A nanobody against a Rieske domain-containing protein

The surface covered by the nanobody was formed mainly by strands of the target, a Rieske domain-containing protein from unclassified Mycoplasmatota. It combined aliphatic and aromatic side chains with charged residues in neighbouring loops. All structures and outcomes were computed, not measured, so the predicted effects on binding may be mistaken.

The target sequence was: MLQYACDLSTLQSKNKVRLMINNRPVLLVISDGLPFAIADKCPHQGYSLFTGKYDNGIIACKEHGLQIDVRTGKIVNPLKAAALRMDESEHTIKTYELFVENDKVYFVL

The starting nanobody, 114 residues long, was: QVQLVESGGGLVQAEGSLRLSCLVSGDEKALRHVGWYRQAPGKQREFVARIYTRGFNLYADSVRGRFTISKDNSKKTLYLQMGSLQPEDTAVYYCRLIKEGVYWGQGTQVTVSS

Modelled complex:
Amino acid sequence: MLQYACDLSTLQSKNKVRLMINNRPVLLVISDGLPFAIADKCPHQGYSLFTGKYDNGIIACKEHGLQIDVRTGKIVNPLKAAALRMDESEHTIKTYELFVENDKVYFVL
Amino acid sequence: QVQLVESGGGLVQAEGSLRLSCLVSGDEKALRHVGWYRQAPGKQREFVARIYTRGFNLYADSVRGRFTISKDNSKKTLYLQMGSLQPEDTAVYYCRLIKEGVYWGQGTQVTVSS
């Protein structure tokens, strides 16, 4: 099932966009000109990632500095995760498949 | 009427290689959102590899470095080159295409014996 998210041009202009899908917050980002989507929920304590620093594919949680690869949903600074005593199950956040057609971005659910 | 037909499955020894093909017929458009999924007995269908827009490829962690997805738009064919195959790769492999809806092939069996 395809569900409309936003226009690609809007996402490219803003570089990141926060949306709700099925009552879950989702962060959409641009990395190397391509859109990606992850849960807008830091895996440590659940804070929004939207306000964190974003640099081409890596979003940093503002609260504790976990860095997440937006393409895979994986933590890329595992020493920080170890210092926070996170379980291995908390090292990956949900990613969402996107479909792009005619300047529109859709979730593939 | 889009149809997807997988081929290239079979029985192979562990550490062996196979190349799967998926022929897309009935639609002349480019292969933009195409990928491979697999389903082992008793398990849910899982993502294997996907060509993302503009040639960027995505892979499941369990296959990264061993499998390579590619396509040939002129032949309307999606490929999956599978190397270093292990018994846990045994599954029915499905081709998927997204357009106005989601289209699946019938699947091709891959069996990896130890």
């Amino acid at each position: 099932m395809l569900q409309y998210a936003c226009d690609l041009s809007t996402l490219q202009s803003k570089n990141k966009v926060r949306l709700m899908i099925n009552n879950r917050p989702v962060l959409l980002v641009i990395s190397d000109g391509l859109p990606f989507a992850i849960a807008d929920k830091c895996p440590h304590q659940g804070y929004s990632l939207f306000t964190g620093k974003y640099d081409n594919g890596i979003i940093a949680c503002k609260e504790h500095g976990l860095q997440i690869d937006v393409r895979t949903g994986k933590i890329v600074n595992p020493l920080k995760a170890a210092a926070l005593r996170m379980d291995e199950s908390e090292h990956t956040i949900k990613t969402y498949e996107l479909f792009v057609e005619n300047d529109k971005v859709y979730f593939v659910l | 009427q889009v149809q997807l037909v997988e081929s290239g499955g079979g029985l192979v020894q562990a550490e062996g290689s196979l190349r799967l093909s998926c022929l897309v017929s009935g639609d002349e458009k480019a292969l933009r959102h195409v990928g491979w999924y697999r389903q082992a007995p008793g398990k849910q269908r899982e993502f294997v590899a996907r060509i993302y827009t503009r040639g960027f490829n995505l892979y499941a962690d369990s296959v990264r470095g061993r499998f390579t997805i590619s396509k040939d738009n002129s032949k309307k064919t999606l490929y999956l080159q599978m190397g270093s195959l292990q018994p846990e790769d045994t599954a029915v492999y499905y081709c998927r295409l997204i357009k106005e809806g989601v289209y699946w092939g019938q699947g091709t069996q891959v069996t990896v014996s130890s």

Residues were numbered sequentially along each chain, not by an antibody scheme. Each mutant was built from the best design so far, called the working design, and compared with it.

The first mutant combined E28V and I98V. The binder's Glu28, in CDR1, had no lasting contact, while Ile98, in CDR3, rested against the target's Leu2, Phe99 and Val108. This mutant outperformed the start in silico and became the working design. Val28 made no lasting contact either, and Val98 kept all three hydrophobic partners. The binder's His33 exchanged a hydrogen bond to the target's Val100 backbone for one to Glu97, and Tyr52 left the target's Leu34. A smaller residue at 98 may have let the interface settle differently, but neither swap was tested alone.

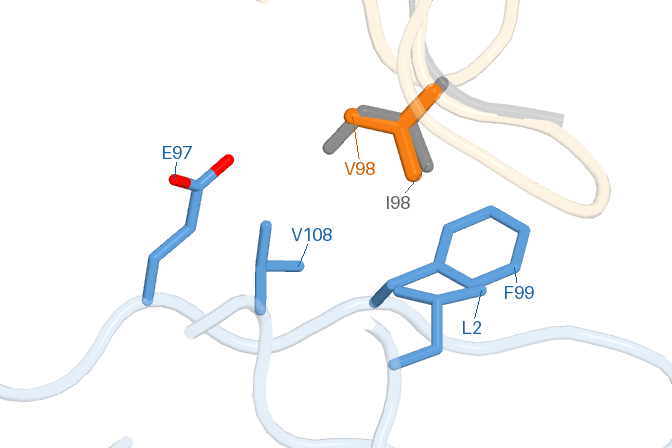
The I98V swap beside target Leu2, Glu97, Phe99 and Val108, with the old side chain gray, the new one orange and the target's residues blue. The close-ups each come from a single predicted structure, whose polar contacts are dashed; the text goes by what most predictions agree on, which may be fewer bonds.

R96Q replaced a CDR3 arginine that formed a salt bridge with the target's Glu97. The mutant underperformed the working design by a wide margin in silico. It could not be placed reliably on the target. Glutamine is polar but neutral, so the lost charge pairing was a likely cause.

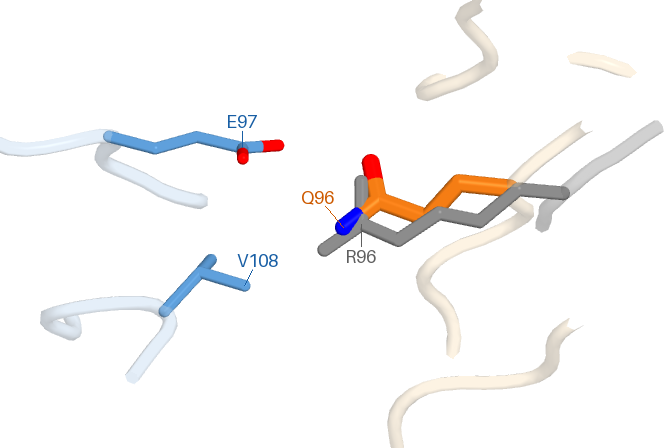
R96Q with target Glu97 and Val108.

In CDR2, T53Y exchanged a threonine that lay against the target's Leu34. In silico, the mutant greatly outperformed the working design and took its place. Tyr53 reached the target's Leu8, in a helix, and Val100, in a strand. Its ring probably covered hydrophobic surface that the short threonine could not reach.

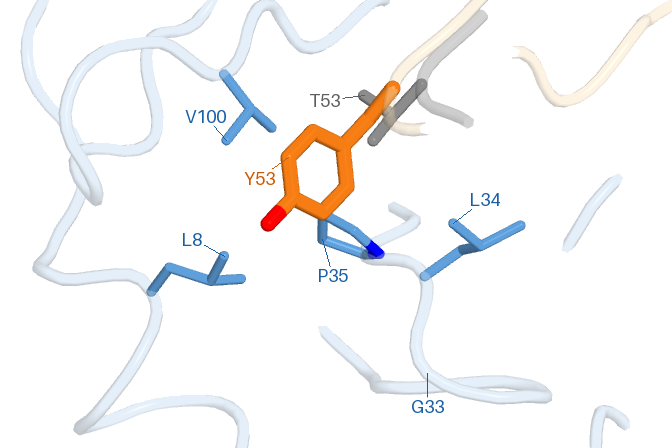
T53Y among target Leu8, Gly33, Leu34, Pro35 and Val100.

R50S shortened a CDR2 arginine that lay along the target's Glu97 and formed a second salt bridge with it. The result severely underperformed in silico. Ser50 held no lasting contact. The binder's His33 switched from Glu97 back to the Val100 backbone, and Val98 left the target's Val108. The binder's Tyr37 gained a hydrogen bond to Glu97, but this neutral partner apparently could not replace a charged one.

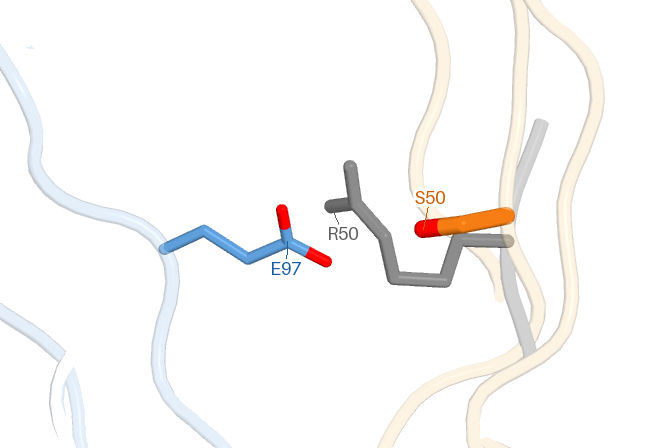
R50S beside target Glu97.

L58K and V98D were introduced together. The binder's Leu58, in CDR2, only grazed the target's Phe36, whereas Val98 sat against Leu2, Phe99 and Val108. This pair underperformed heavily in silico. No dependable binding arrangement emerged. Burying an aspartate among hydrophobic residues, near the acidic Glu97, would be expected to be costly, although Lys58 may have contributed.

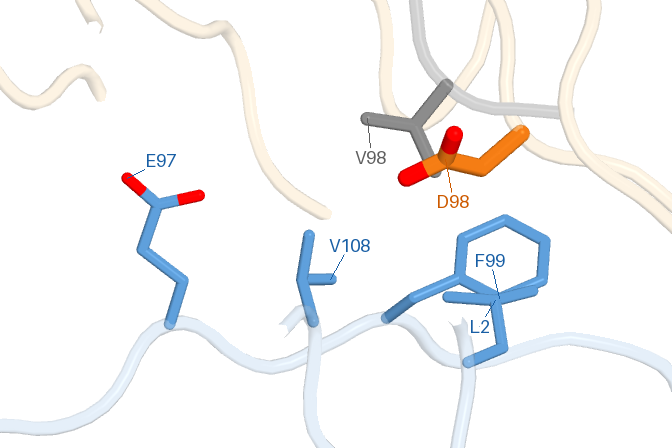
V98D with target Leu2, Glu97, Phe99 and Val108.

K99R altered a CDR3 lysine that brushed the target's Leu2 and Phe99. In silico, the mutant roughly matched the working design, which was retained. Arg99 kept these light contacts and added an equally faint one with the target's Glu101. The two basic residues seemed interchangeable at this peripheral site.

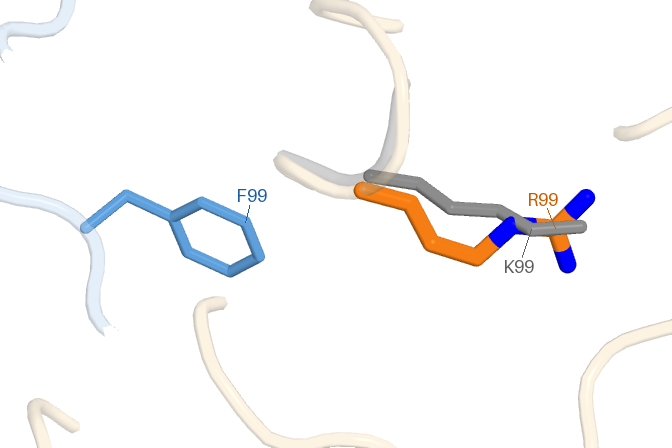
K99R beside target Phe99.

K99R was then paired with H33N, which replaced a CDR1 histidine that touched the target's Glu97 and Phe99 and hydrogen-bonded to the former. The double mutant strongly underperformed in silico. Asn33 kept only Phe99, and Arg99 remained peripheral. The binder's Arg54 also lost the target's Leu34, and Val98 lost Val108. Since K99R alone had made little difference, H33N was the probable cause, perhaps because asparagine could not span both partners as the histidine ring had.

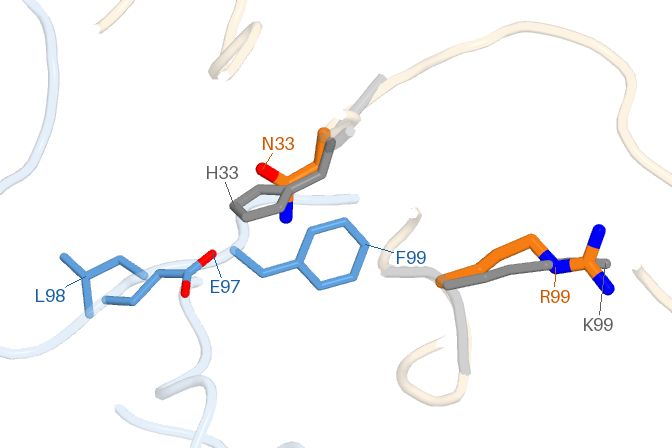
H33N and K99R with target Glu97, Leu98 and Phe99.

K99E reversed the charge of the binder's Lys99, with its light touch on the target's Leu2 and Phe99. The mutant underperformed in silico. Glu99 grazed the same two residues, while the binder's Arg54 lost contact with Leu34. The local contacts did not explain the decline. Given that arginine was tolerated, an acid may have been unwelcome near a surface bearing Glu97 and Glu101.

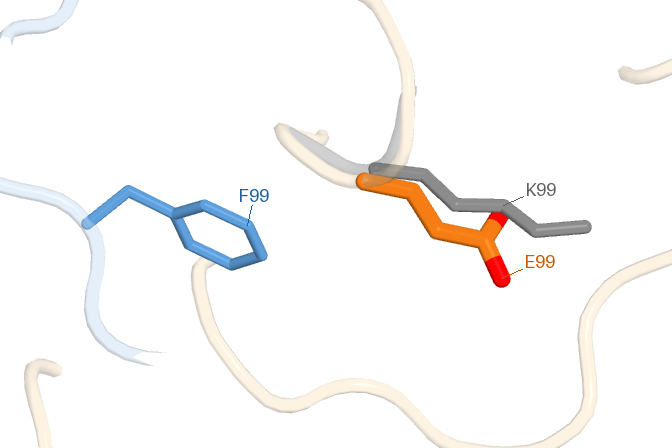
K99E beside target Phe99.

R54T changed the CDR2 arginine that leaned on the target's Leu34. In silico, it underperformed by a large margin. Thr54 hardly reached Leu34, and its neighbours suffered too: Tyr52 lost the target's Pro35 and Leu98, and Tyr53 lost Leu8. The long aliphatic stem of arginine may have helped to seat the whole loop.

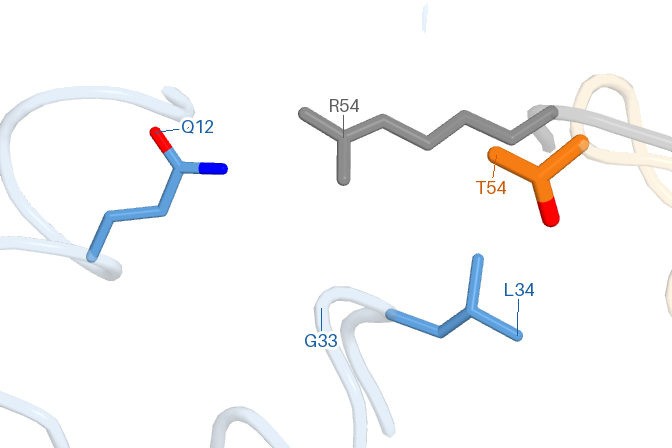
R54T with target Gln12, Gly33 and Leu34.

Y52F and F56Y removed a hydroxyl from one CDR2 ring and added one to another. Tyr52 had contacted the target's Pro35, Phe36 and Leu98 and hydrogen-bonded to the Pro35 backbone, while Phe56 had touched Leu34 and Arg71. The mutant was about level with the working design in silico and was not kept. Phe52 lost the hydrogen bond and Phe36 but reached the target's Val100. Tyr56 added Phe36 and a hydrogen bond to Arg71. A loss and a gain may have cancelled, or both swaps may have been nearly neutral.

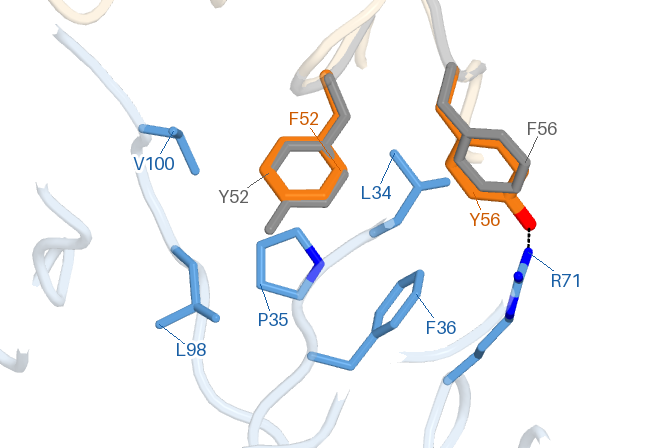
Y52F and F56Y with target Leu34, Pro35, Phe36, Arg71, Leu98 and Val100.

R54G and L58A trimmed two CDR2 side chains, the first resting on the target's Leu34 and the second skimming Phe36. Together they underperformed badly in silico. Gly54 scarcely met Leu34, Ala58 had no lasting partner, and Tyr52 lost both Phe36 and Pro35, including the hydrogen bond. As with R54T, shortening residue 54 coincided with disruption at Tyr52, though Ala58 could have shared responsibility.

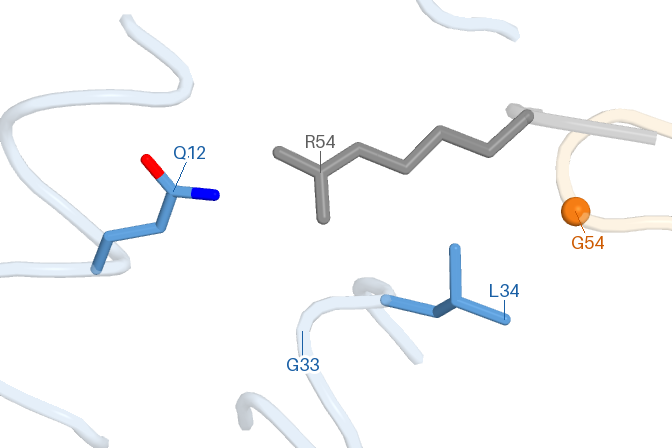
R54G with target Gln12, Gly33 and Leu34.

Y53E put an acid in place of the binder's ring that lay against the target's Leu8 and Val100. The mutant greatly underperformed in silico. Glu53 touched only Leu34, as threonine had. The binder's Arg54 gained a hydrogen bond to the target's Asp32 backbone, but its Arg64 came close to the like-charged Lys74 of the target. Losing the ring's hydrophobic coverage probably accounted for much of the decline.

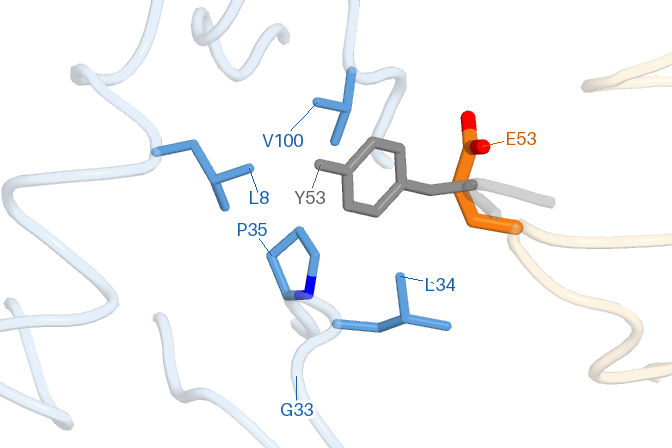
Y53E among target Leu8, Gly33, Leu34, Pro35 and Val100.

Y52R and F56G replaced the binder's Tyr52, which engaged the target's Pro35, Phe36 and Leu98, and Phe56, which met Leu34 and Arg71. Underperformance in silico was severe. Arg52 merely brushed Phe36, Gly56 made no lasting contact, and Tyr53 lost Leu8 and Val100. The CDR2 rings appeared to support one another, although the two swaps could not be separated.

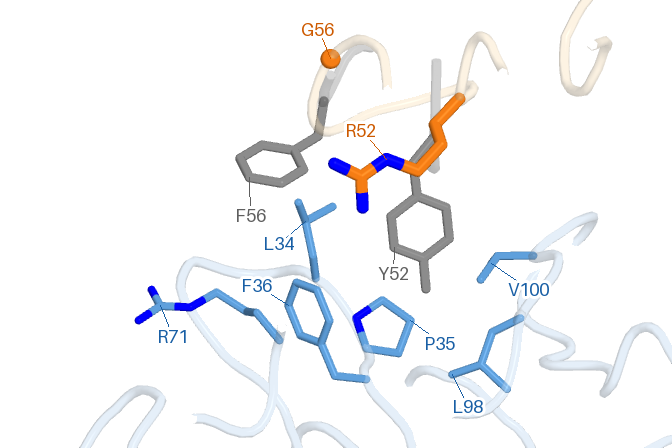
Y52R and F56G with target Leu34, Pro35, Phe36, Arg71, Leu98 and Val100.

R50W was combined with Y53V. The binder's Arg50 had been paired with the target's Glu97, and Tyr53 with Leu8 and Val100. In silico, this mutant underperformed sharply. Its position on the target was too uncertain to assign contacts. Either swap might have sufficed, since tryptophan lacks the charge of arginine and valine lacks the reach of tyrosine.

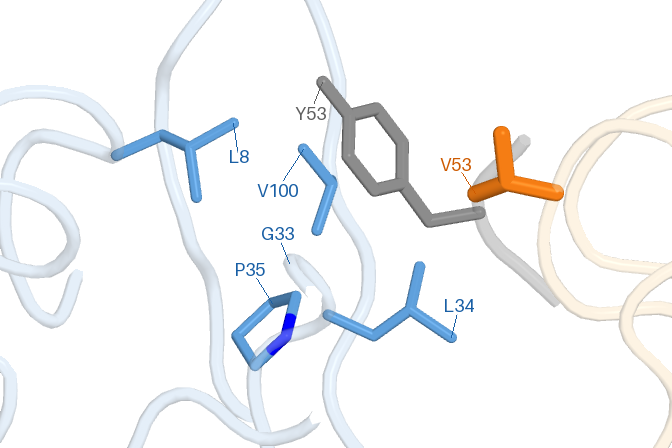
Y53V, laid onto the earlier design's pose, with target Leu8, Gly33, Leu34, Pro35 and Val100.

F56L and L58Y moved an aromatic ring along CDR2. Phe56 had contacted the target's Leu34 and Arg71, and Leu58 had just reached Phe36. The pair underperformed in silico. Leu56 lay against Leu34 and Phe36 but lost Arg71, while Tyr58 met Phe36 more fully. Extra contact with Phe36 may not have made up for losing the ring beside Arg71, though neither swap was isolated.

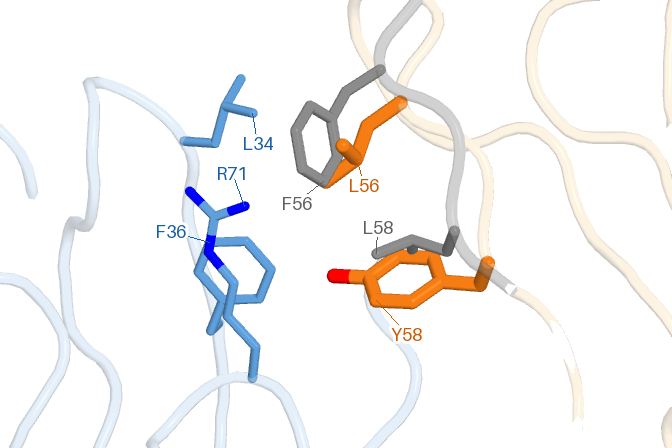
F56L and L58Y with target Leu34, Phe36 and Arg71.

R50Y placed a tyrosine where the binder's arginine formed its salt bridge with the target's Glu97. It underperformed the working design by far in silico. Tyr50 hydrogen-bonded to Glu97, but the binder's His33 lost its own bond to that residue. Together with the serine and tryptophan mutants, this suggested that position 50 needed a positive charge, and that bulk or a hydrogen bond was not enough.

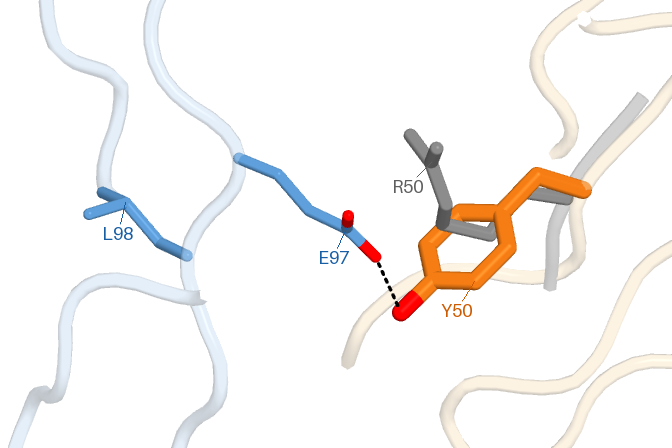
R50Y with target Glu97 and Leu98.

F56Y was next paired with R96K. The binder's Phe56 touched the target's Leu34 and Arg71, and Arg96 formed a salt bridge with Glu97. The mutant outperformed the working design in silico, and both swaps were carried forward. Tyr56 contacted Leu34 and Phe36 and hydrogen-bonded to Arg71. Lys96 preserved the salt bridge, and the framework residue Tyr37 gained a hydrogen bond to Glu97. The new polar contacts may have helped, but the gain could not be assigned to either swap. Unlike glutamine, lysine retained the charge that position 96 seemed to require.

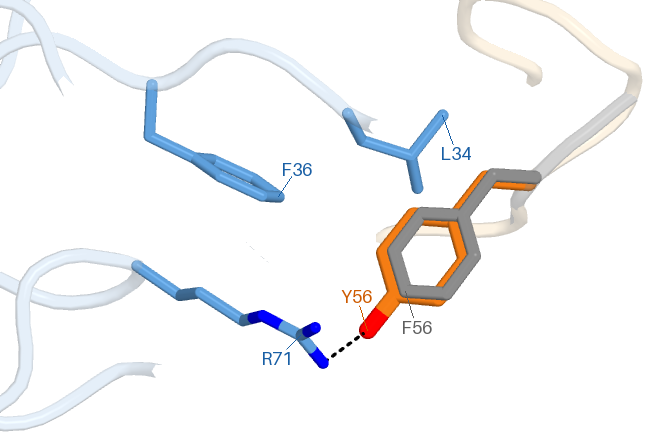
F56Y with target Leu34, Phe36 and Arg71.

Y56N and E100K changed the binder's Tyr56, with its contacts to the target's Leu34, Phe36 and Arg71, and Glu100, a CDR3 residue that grazed Leu2. In silico, the combination underperformed very markedly. Asn56 kept only Leu34, while Lys100 still just brushed Leu2. The visible losses pointed to the missing ring and hydroxyl, but an effect of the charge reversal could not be excluded.

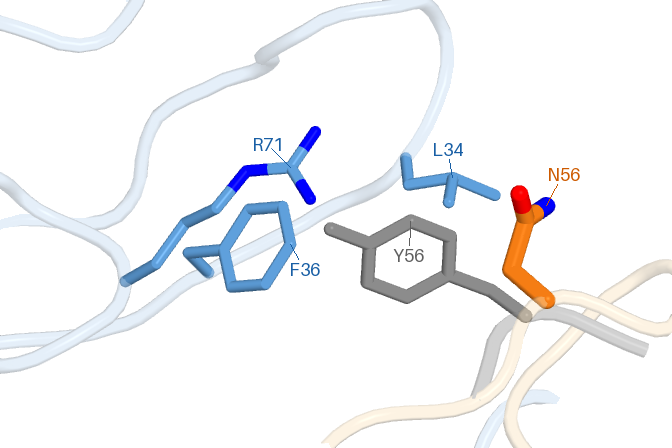
Y56N with target Leu34, Phe36 and Arg71.

The best design overall was therefore the mutant that added F56Y and R96K to the earlier E28V, I98V and T53Y. It greatly outperformed the start in silico, and its interface was predicted with confidence.

Its sequence was: QVQLVESGGGLVQAEGSLRLSCLVSGDVKALRHVGWYRQAPGKQREFVARIYYRGYNLYADSVRGRFTISKDNSKKTLYLQMGSLQPEDTAVYYCKLVKEGVYWGQGTQVTVSS

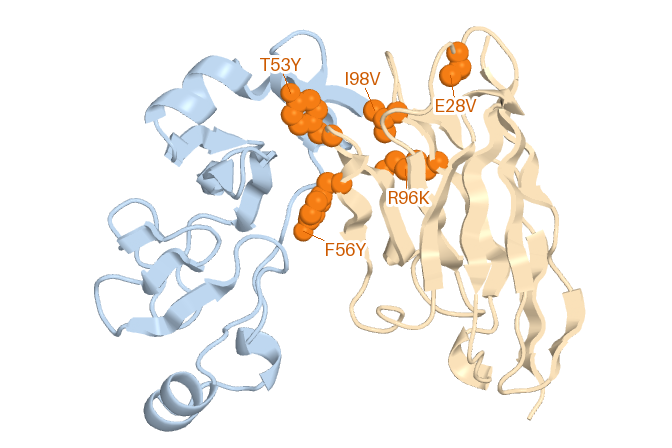
The final complex, with the target pale blue, the binder pale orange and the side chains that differ from the start as orange spheres.

The predictions favored a binder that surrounded the target's Glu97 with positive charge and hydrogen-bond donors. This meant arginine at binder position 50 and lysine or arginine at 96, supported by His33, which also touched the target's Phe99, and by Tyr37. A separate salt bridge joined the binder's framework Asp61 to the target's Lys74, although its value was never tested.

On the hydrophobic surface, the predictions favored aromatic rings in CDR2. The binder's Tyr52 covered the target's Pro35, Phe36 and Leu98, and Tyr53, the one swap that brought a large gain by itself, covered Leu8, Leu34 and Val100. Tyr56 lay against Leu34 and Phe36 and hydrogen-bonded to Arg71, while the long Arg54 leaned on Leu34. In CDR3, a branched aliphatic residue at 98 suited the target's Leu2, Phe99 and Val108, and position 99 accepted either lysine or arginine. The changes to avoid, on these predictions, were neutral residues at 50 or 96, asparagine at 33, a short side chain at 54 and acids at 53 or 99. Evidence from paired swaps also argued, less firmly, against an acid at 98 and against removing the rings at 52 and 56.